Target, the chemotaxis protein CheW from Carnobacterium: MEKFIVFTSNHQNFAIPITDVEKIIIMEQPTKIPDTSSYLLGAIPYDENLLPIIDLSERLFKQATAITATTKVIVAEWKTFKIGLVVDDVLSVSNFEEVQAEEA

Starting nanobody, numbered sequentially along the chain: QVQLVESGGGLVQAGGSLRLSCAASGITVRPEIMAWYRQDPGKQRALVARIWWGGKTRYDDSVKGRFTISRDNAKNTVHLQMNSLKPEDTAVYYCNAGDVEEFEEYWGQGTQVTVSS

Here is the predicted structure of the unmutated complex.
């Protein structure tokens, strides 16, 4: 049974395998990267590297996430990189069956 | 299509220097991250040095002070200046580029560096 982190983006439930997630952090002001798409908000210092910050809702639905002081970022592994995914909220750790029921 | 082309590898005596170069060519690629990795026989590729578009760098501890990574954003080129080379630096060196905006990663075909004692 595989465990997932359940989160919301644009009022919809999504799941990412917990093994692809390093941790969840509070949104920090990223440094903007010039001449990039709106969903690439910039990068923050992270673990002696730079962590690119992606607004997932903007990327998928062209609807910018409303950033607040409690907005969370999921630090995920992707190929040889880590990326930060801005999400609406992080709900729970669940198995895949629970996630599918909530997305309906 | 994006291609990464390495050059500058070869045979060098211990204590010598080499300069590796990697040119990224292709349509409209502007990689946010460029790096050099190395692969020893029978091992996984390991990071040697990484550089971001803004110039921030990171080095493996074993090469700090000896290797310098640099990039030319206008030409999409990354370089690795390798000084004070040791036989332990013998490996295949790979150029790596990350285009985070397009969710694409690219690798070169590798260039052999051999340091003889």
């Amino acid at each position: 049974m595989e465990k997932f982190i359940v989160f919301t983006s644009n009022h919809q439930n999504f799941a990412i395998p917990i093994t692809d997630v390093e941790k969840i952090i509070i949104m920090e002001q990223p440094t903007k990267i010039p001449d990039t798409s709106s969903y690439l908000l910039g990068a923050i210092p992270y673990d002696e590297n730079l962590l690119p910050i992606i607004d997932l809702s903007e990327r998928l639905f062209k609807q910018a996430t409303a950033i607040t002081a409690t907005t969370k970022v999921i630090v995920a592994e992707w190929k040889t990189f880590k990326i930060g995914l801005v999400v609406d909220d992080v709900l729970s750790v669940s198995n895949f069956e629970e996630v599918q029921a909530e997305e309906a | 299509q994006v291609q990464l082309v390495e050059s500058g590898g070869g045979l060098v005596q211990a204590g010598g220097s080499l300069r590796l170069s990697c040119a990224a060519s292709g349509i409209t690629v502007r990689p946010e991250i460029m790096a050099w990795y190395r692969q020893d026989p029978g091992k996984q590729r390991a990071l040697v040095a990484r550089i971001w578009w803004g110039g921030k760098t990171r080095y493996d501890d074993s090469v700090k002070g000896r290797f310098t990574i640099s990039r030319d954003n206008a030409k999409n080129t990354v370089h690795l200046q390798m000084n004070s080379l040791k036989p332990e630096d013998t490996a295949v060196y790979y150029c790596n580029a990350g285009d985070v905006e397009e969710f694409e990663e690219y690798w070169g075909q590798g260039t052999q560096v051999t340091v003889s004692s």

All structures here are computed, and the binding outcomes are judged from those modelled interfaces rather than measured.

## Mutant 1

With E32→L, I33→E, E102→T and F103→Y, the nanobody is predicted to bind far worse. In the starting design, CDR1 residues E32 and I33 lie against target I33 and F81, respectively. In CDR3, E102 grazes target Y39, and F103 nestles among target I54, R59 and W78.

The mutant has no reliable placement on the target. A charge beside F81 or a hydroxyl in the largely nonpolar F103 site could be costly, but the mutations cannot be separated.

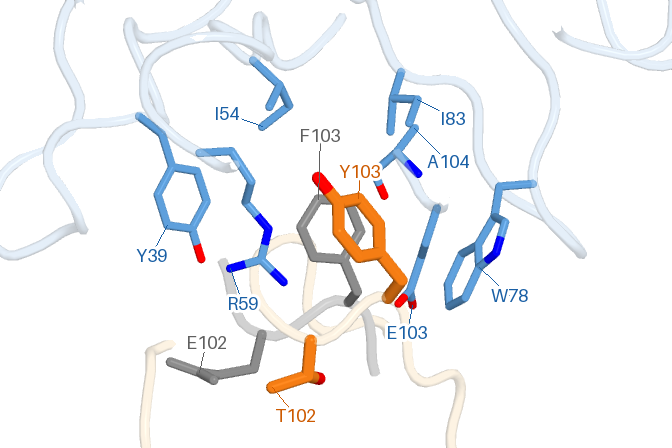
F103→Y and E102→T near target Y39, I54, R59 and W78, with old side chains in gray, new ones in orange and target residues in blue. In every panel, a dashed line is a polar contact in that particular model; the text follows the consensus of the predictions, so the two can differ.

## Mutant 2

The combination I33→T, E101→L and E105→G also gives much weaker predicted binding, with no trustworthy pose. In the parent sequence, CDR3 residue E101 rests on the target's T36–Y39 loop, hydrogen bonding to the side chain and backbone of S37. E105 lies along target K79, T80 and F81 and hydrogen bonds to T80.

Leucine and glycine cannot make those side-chain bonds, and threonine offers target F81 less nonpolar surface than isoleucine. Any of these losses could contribute.

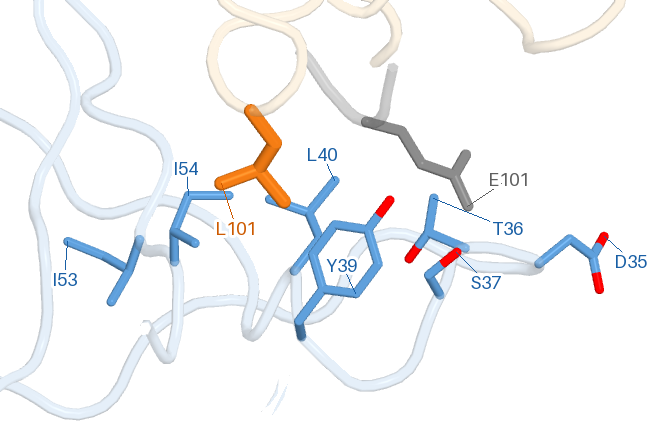
E101→L near target T36, S37, Y39 and L40, with the mutant laid onto the parent's pose.

## Mutant 3

Combining W52→F, R58→Y and V100→I makes the nanobody less likely to bind, by the model. In the parent, CDR2 residue W52 covers target N49 and L50, R58 hydrogen bonds to N49, and V100 in CDR3 sits on target P52.

The mutations shrink one ring, replace a flexible charged donor with a rigid aromatic, and add bulk over the proline. The new pose is too uncertain to show which matters.

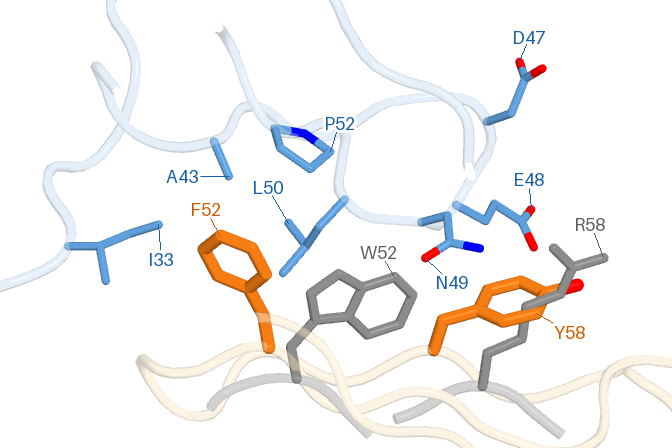
R58→Y and W52→F beside target E48, N49 and L50.

## Mutant 4

I33→M, W53→V, A97→K and E101→M together are predicted to be severely damaging, and the model cannot settle on a complex. The parent's W53 leans on target P34, while its I33 contacts target F81 and A97 just reaches the same ring.

Valine gives up most of the tryptophan's surface, lysine puts a long charged chain near F81, and methionine removes the carboxylate that bonds to target S37. Each is a plausible cost.

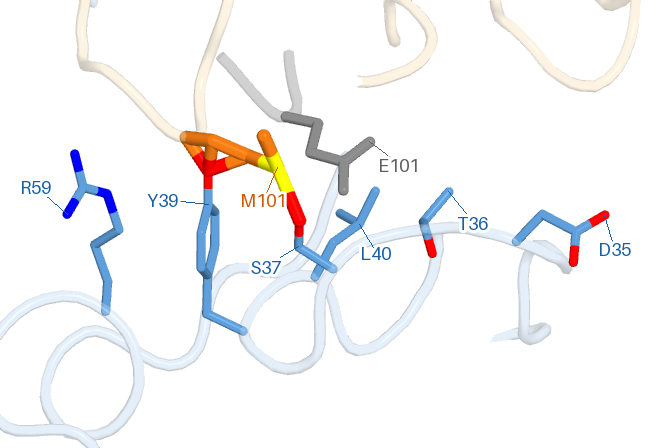
E101→M beside target T36, S37, Y39 and L40.

## Mutant 5

N96→E alone yields a poorer predicted binder. This residue at the base of CDR3 only brushes target T80 and F81 as asparagine, and as glutamate it gains a hydrogen bond to T80.

The contacts therefore do not explain the decline. One possibility is that sheltering a charge beside F81, near the already acidic CDR3, costs more than the bond returns.

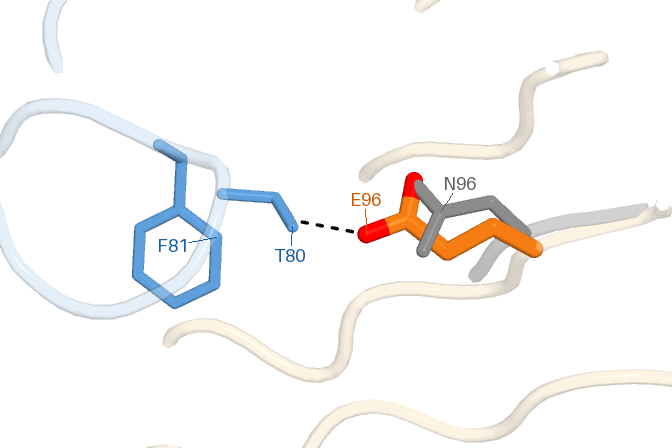
N96→E next to target T80 and F81.

## Mutant 6

Predicted binding is far weaker with R50→K, V100→I and E104→D, and no dependable pose emerges. In the parent, R50 of CDR2 hydrogen bonds to target N49, V100 meets target P52, and E104 skims target W78.

All of these mutations keep their chemical class but alter reach or shape. The result suggests that at least one of these sites needs a close geometric fit.

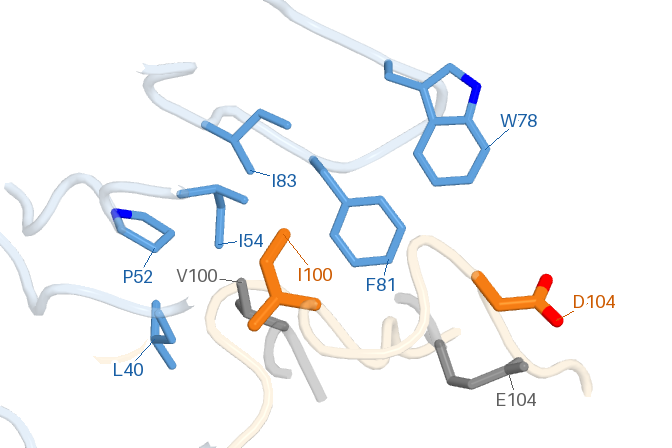
V100→I and E104→D near target P52, I54, W78 and F81.

## Mutant 7

On its own, E101→I is predicted to bind much worse. The parent's glutamate hydrogen bonds to target S37 through both the serine's hydroxyl and its backbone, while the main chain of E101 bonds to target Y39.

With isoleucine, the model no longer places the nanobody reliably. The loop appears to need a polar acceptor here, which may also help explain the mutants carrying leucine or methionine at 101.

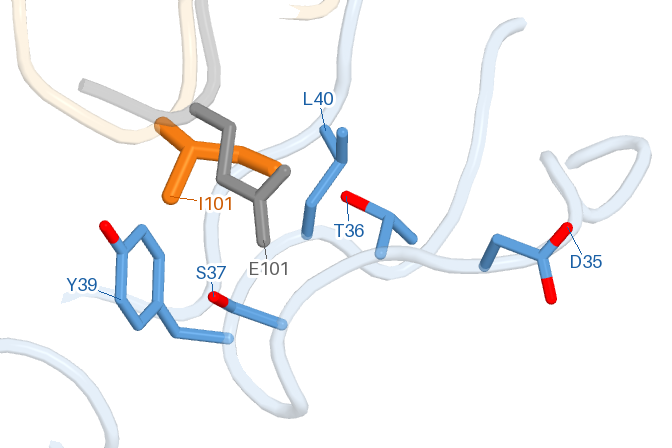
E101→I against target T36, S37, Y39 and L40.

## Mutant 8

The set E32→Y, R58→N and E101→D produces a better predicted binder. D101 keeps the hydrogen bonds to target S37 and Y39, while its packing shifts from Y39 to L40. N58 bonds to the backbone of target E48, where arginine bonded to N49. Y32 gives up the contact with target I33 and finds no lasting partner.

Elsewhere, nanobody Y37 now touches target T80, and W53 reaches target P52. Aspartate evidently can serve the S37 loop, although no single mutation can be credited with the gain. This mutant becomes the parent sequence.

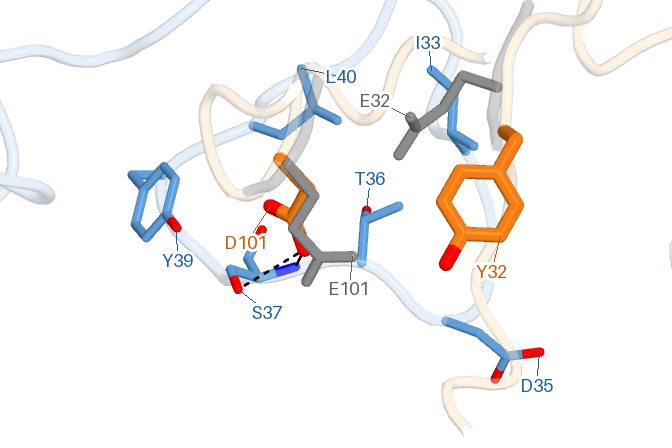
E101→D and E32→Y near target I33, T36, S37, Y39 and L40.

## Mutant 9

Reverting D101→E in the new parent weakens predicted binding. Glutamate keeps the bonds to target S37 and Y39, adds packing with Y39, and gains a main-chain bond to target R59. However, nanobody F103 loses contact with target I54.

The contacts at 101 do not account for the drop. In this background, the longer side chain may shift CDR3 enough to loosen F103. D101 stays.

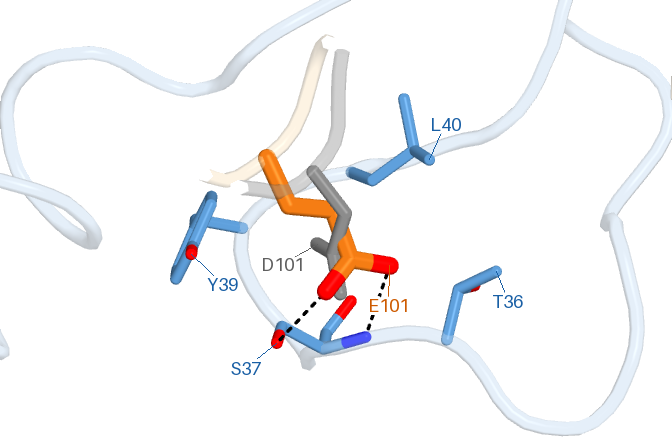
D101→E beside target T36, S37, Y39 and L40.

## Mutant 10

A mutant carrying W52→F, N58→Y, V100→I and E102→G is far less likely to bind, by the model, and its position on the target is unresolved. The mutations alter the packing against target N49, L50 and P52 and replace the asparagine that bonds to the E48 backbone. Glycine may also loosen CDR3 near target Y39.

F52, Y58 and I100 also occur together in mutant 3, which casts suspicion on the combination without singling out a member.

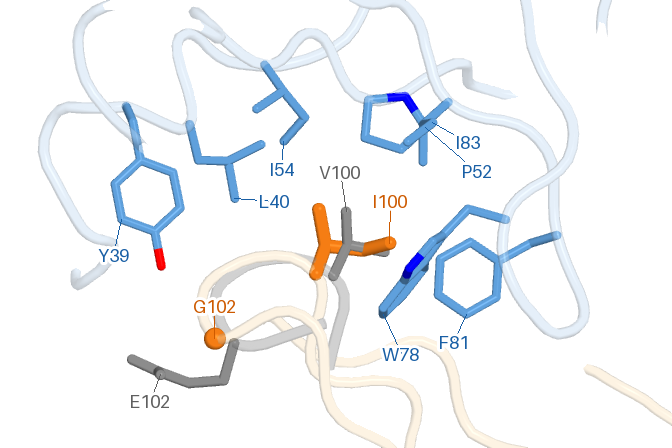
V100→I and E102→G near target Y39, P52, I54 and F81.

## Mutant 11

P31→T, R50→I, K56→M and N58→R lead to much weaker predicted binding. P31 in CDR1 sits against target I33 and T36, whereas threonine only grazes D35. I50 loses arginine's light touch on target T80 and F81. M56 still lies along target N49 and L50 but cannot make lysine's bond to the E48 backbone.

There are gains: R58 forms a salt bridge with target E48 and a hydrogen bond to N49, W52 bonds to the L50 backbone, and D101 picks up contacts with Y39 and R59. Yet D101 loses target T36 and its bond to the S37 backbone. The new contacts apparently cannot offset the looser hold around the I33–S37 loop.

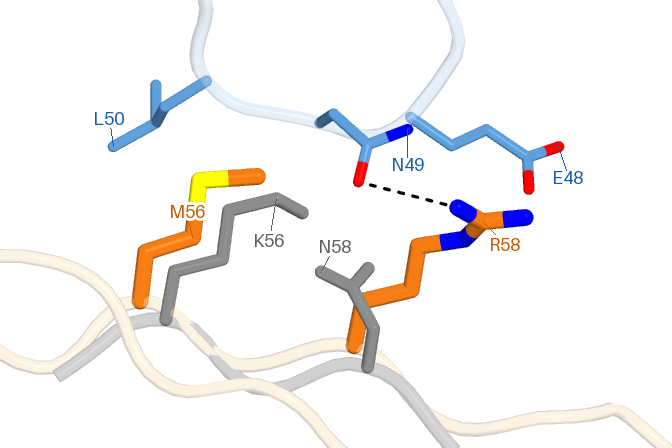
K56→M and N58→R beside target E48, N49 and L50.

## Mutant 12

The single mutation I33→Y is predicted to be highly damaging. Nanobody I33 presses against target F81 in the parent, and the tyrosine mutant has no credible pose.

The large ring and its hydroxyl may not fit a space suited to a compact aliphatic side chain. Glutamate, threonine and methionine here also accompany large declines, though always alongside other mutations.

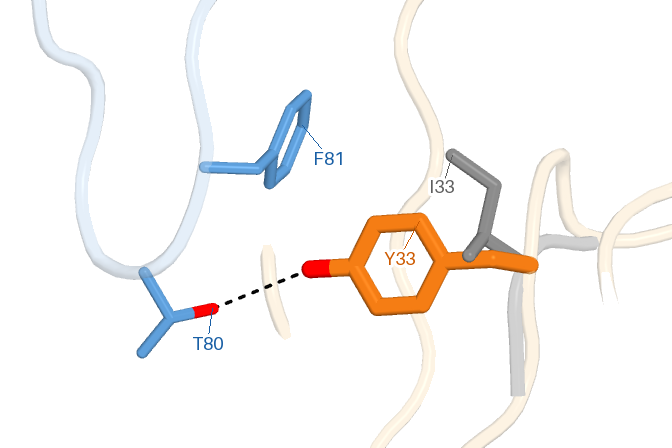
Nanobody I33→Y next to target T80 and F81.

## Mutant 13

With W53→A, K56→Y, N96→M and F103→W, the design is a far poorer predicted binder, and its docking is uncertain. The parent's W53 spans target I33, A43 and P52, a nonpolar patch that alanine cannot cover.

Tyrosine removes the amine of K56 that bonds to the target E48 backbone, and methionine adds bulk near T80 and F81. Tryptophan may crowd the site among target I54, R59 and W78. Their individual effects are unknown.

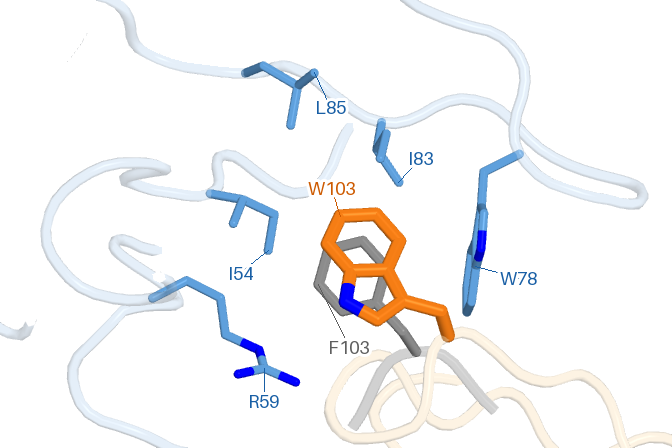
F103→W among target I54, R59, W78 and I83.

## Mutant 14

P31→L, Y32→Q, W52→F and D101→E are jointly predicted to be advantageous. L31 lightly touches target P34, D35 and T36 in place of proline's firmer contacts, and Q32, like tyrosine, has no steady partner. F52 preserves the packing on target N49 and L50. E101 keeps the bonds to target S37 and Y39 and adds a main-chain bond to R59.

Nearby, nanobody R30 gains a salt bridge with target D35, and V100 extends its contacts to target I54 and F81. A better seating of CDR1 and CDR3 may explain the improvement. Since D101→E alone lowers predicted binding in mutant 9, the preferred acid seems to depend on its surroundings. All of these mutations enter the parent sequence.

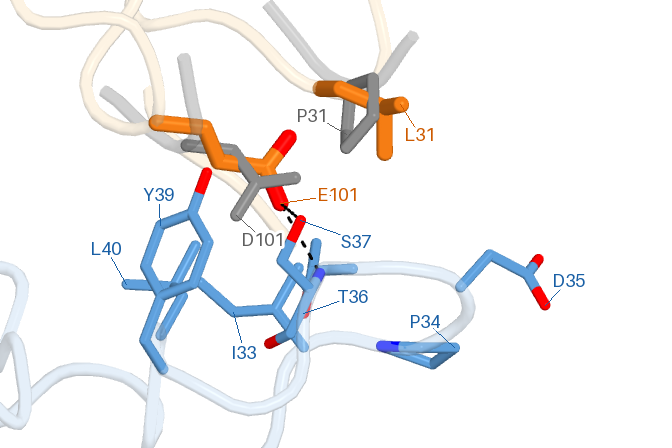
D101→E and P31→L along target P34, D35, T36, S37 and Y39.

## Mutant 15

Trimming CDR3 with E105→A makes the nanobody more likely to bind, by the model. Alanine keeps the contact with target K79 and T80 but gives up the hydrogen bond to T80. Nanobody N96 now touches T80 and bonds to it instead. Meanwhile, nanobody Y37 loses T80, and N58 loses a bond to target N49.

T80 may be better served by a neutral partner than by a carboxylate, which is costlier to take out of water. A105 is carried forward.

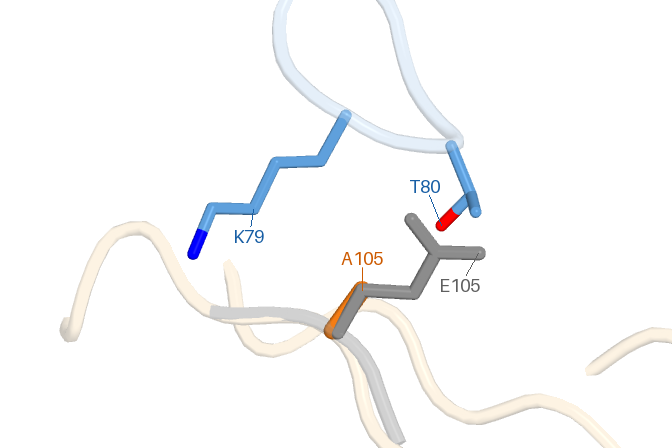
E105→A beside target K79 and T80.

## Mutant 16

After G98→D, predicted binding is far weaker. The CDR3 glycine scarcely meets target T80 and F81, whereas aspartate contacts both and hydrogen bonds to T80. Nanobody E101 also gains contact with target L40.

In exchange, nanobody I33 loses target F81, W53 loses target L50, and N96 loses its bond to T80. The added side chain probably wedges a charge into a tight space and displaces better contacts.

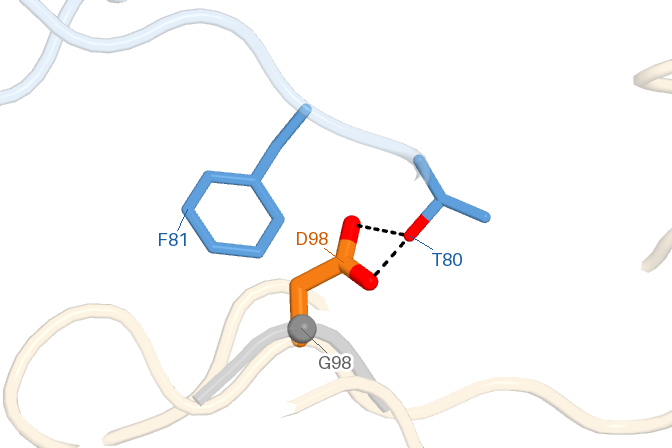
G98→D against target T80 and F81.

## Mutant 17

R50→S, F52→H, G98→N and V100→L give a mutant that is predicted to bind far worse and lacks a convincing pose. Serine is probably too short for the bond that R50 now makes to the target T80 backbone, and histidine is a more polar cover for target L50.

Asparagine again fills the space at 98, and leucine changes the shape that fits target P52, I54 and F81. The blame cannot be assigned to any one mutation.

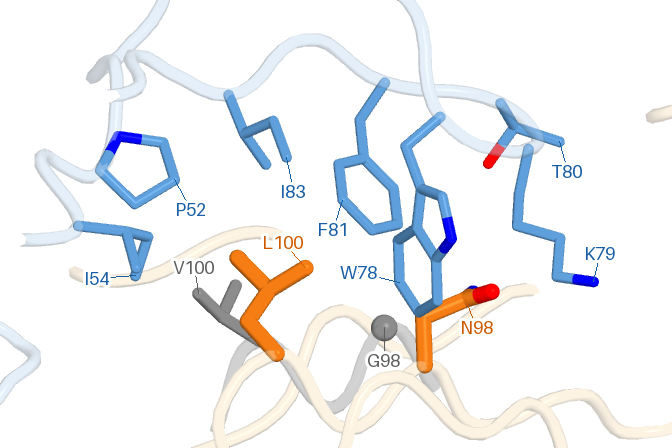
V100→L and G98→N near target P52, I54, T80 and F81.

## Final design

The best design is mutant 15: QVQLVESGGGLVQAGGSLRLSCAASGITVRLQIMAWYRQDPGKQRALVARIFWGGKTNYDDSVKGRFTISRDNAKNTVHLQMNSLKPEDTAVYYCNAGDVEEFEAYWGQGTQVTVSS

It differs from the start by P31→L, E32→Q, W52→F, R58→N and E105→A, with position 101 back at glutamate. It is predicted to bind far better than the starting nanobody, and its modelled interface is confident.

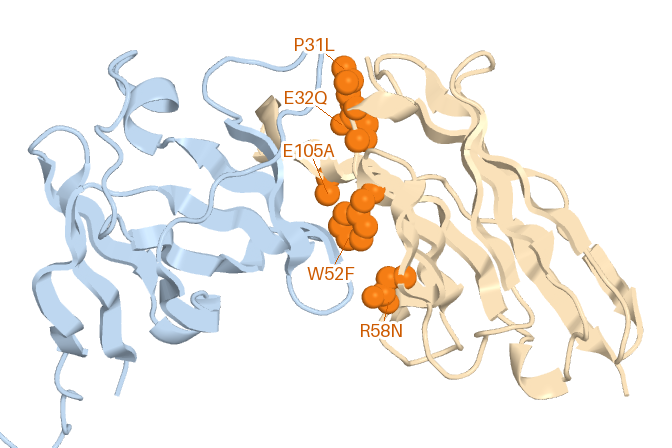
The final complex, with the target in pale blue, the nanobody in pale orange and the side chains that differ from the start as orange spheres.

## What the target wants

The predictions favor an acid at nanobody position 101, hydrogen bonded to target S37. Glutamate or aspartate can serve, depending on the background. Around it, they favor a well-fitted nonpolar surface: nanobody I33 on target F81, V100 on P52, I54 and F81, and F103 among I54, R59, W78 and I83. In CDR2, the best design keeps W53 over target I33, A43, L50 and P52, with an aromatic at 52 and the lysine at 56 along N49 and L50. Many of these positions are changed only in combination, so their individual preferences are less certain.

Polar contacts complete the modelled interface. Nanobody R30 and E104 form salt bridges with target D35 and K79, respectively, while N58 and R50 bond to the backbone at E48 and T80. Around target T80, the predictions favor neutral partners: asparagine at 96, glycine at 98 and alanine at 105, with framework W107 alongside.

They disfavor nonpolar replacements at 101, tyrosine at 33, and acids at 96 or 98. Both of those acids gain a hydrogen bond to T80 and still weaken predicted binding, so a new contact has to be weighed against the charge it buries and the packing it disturbs.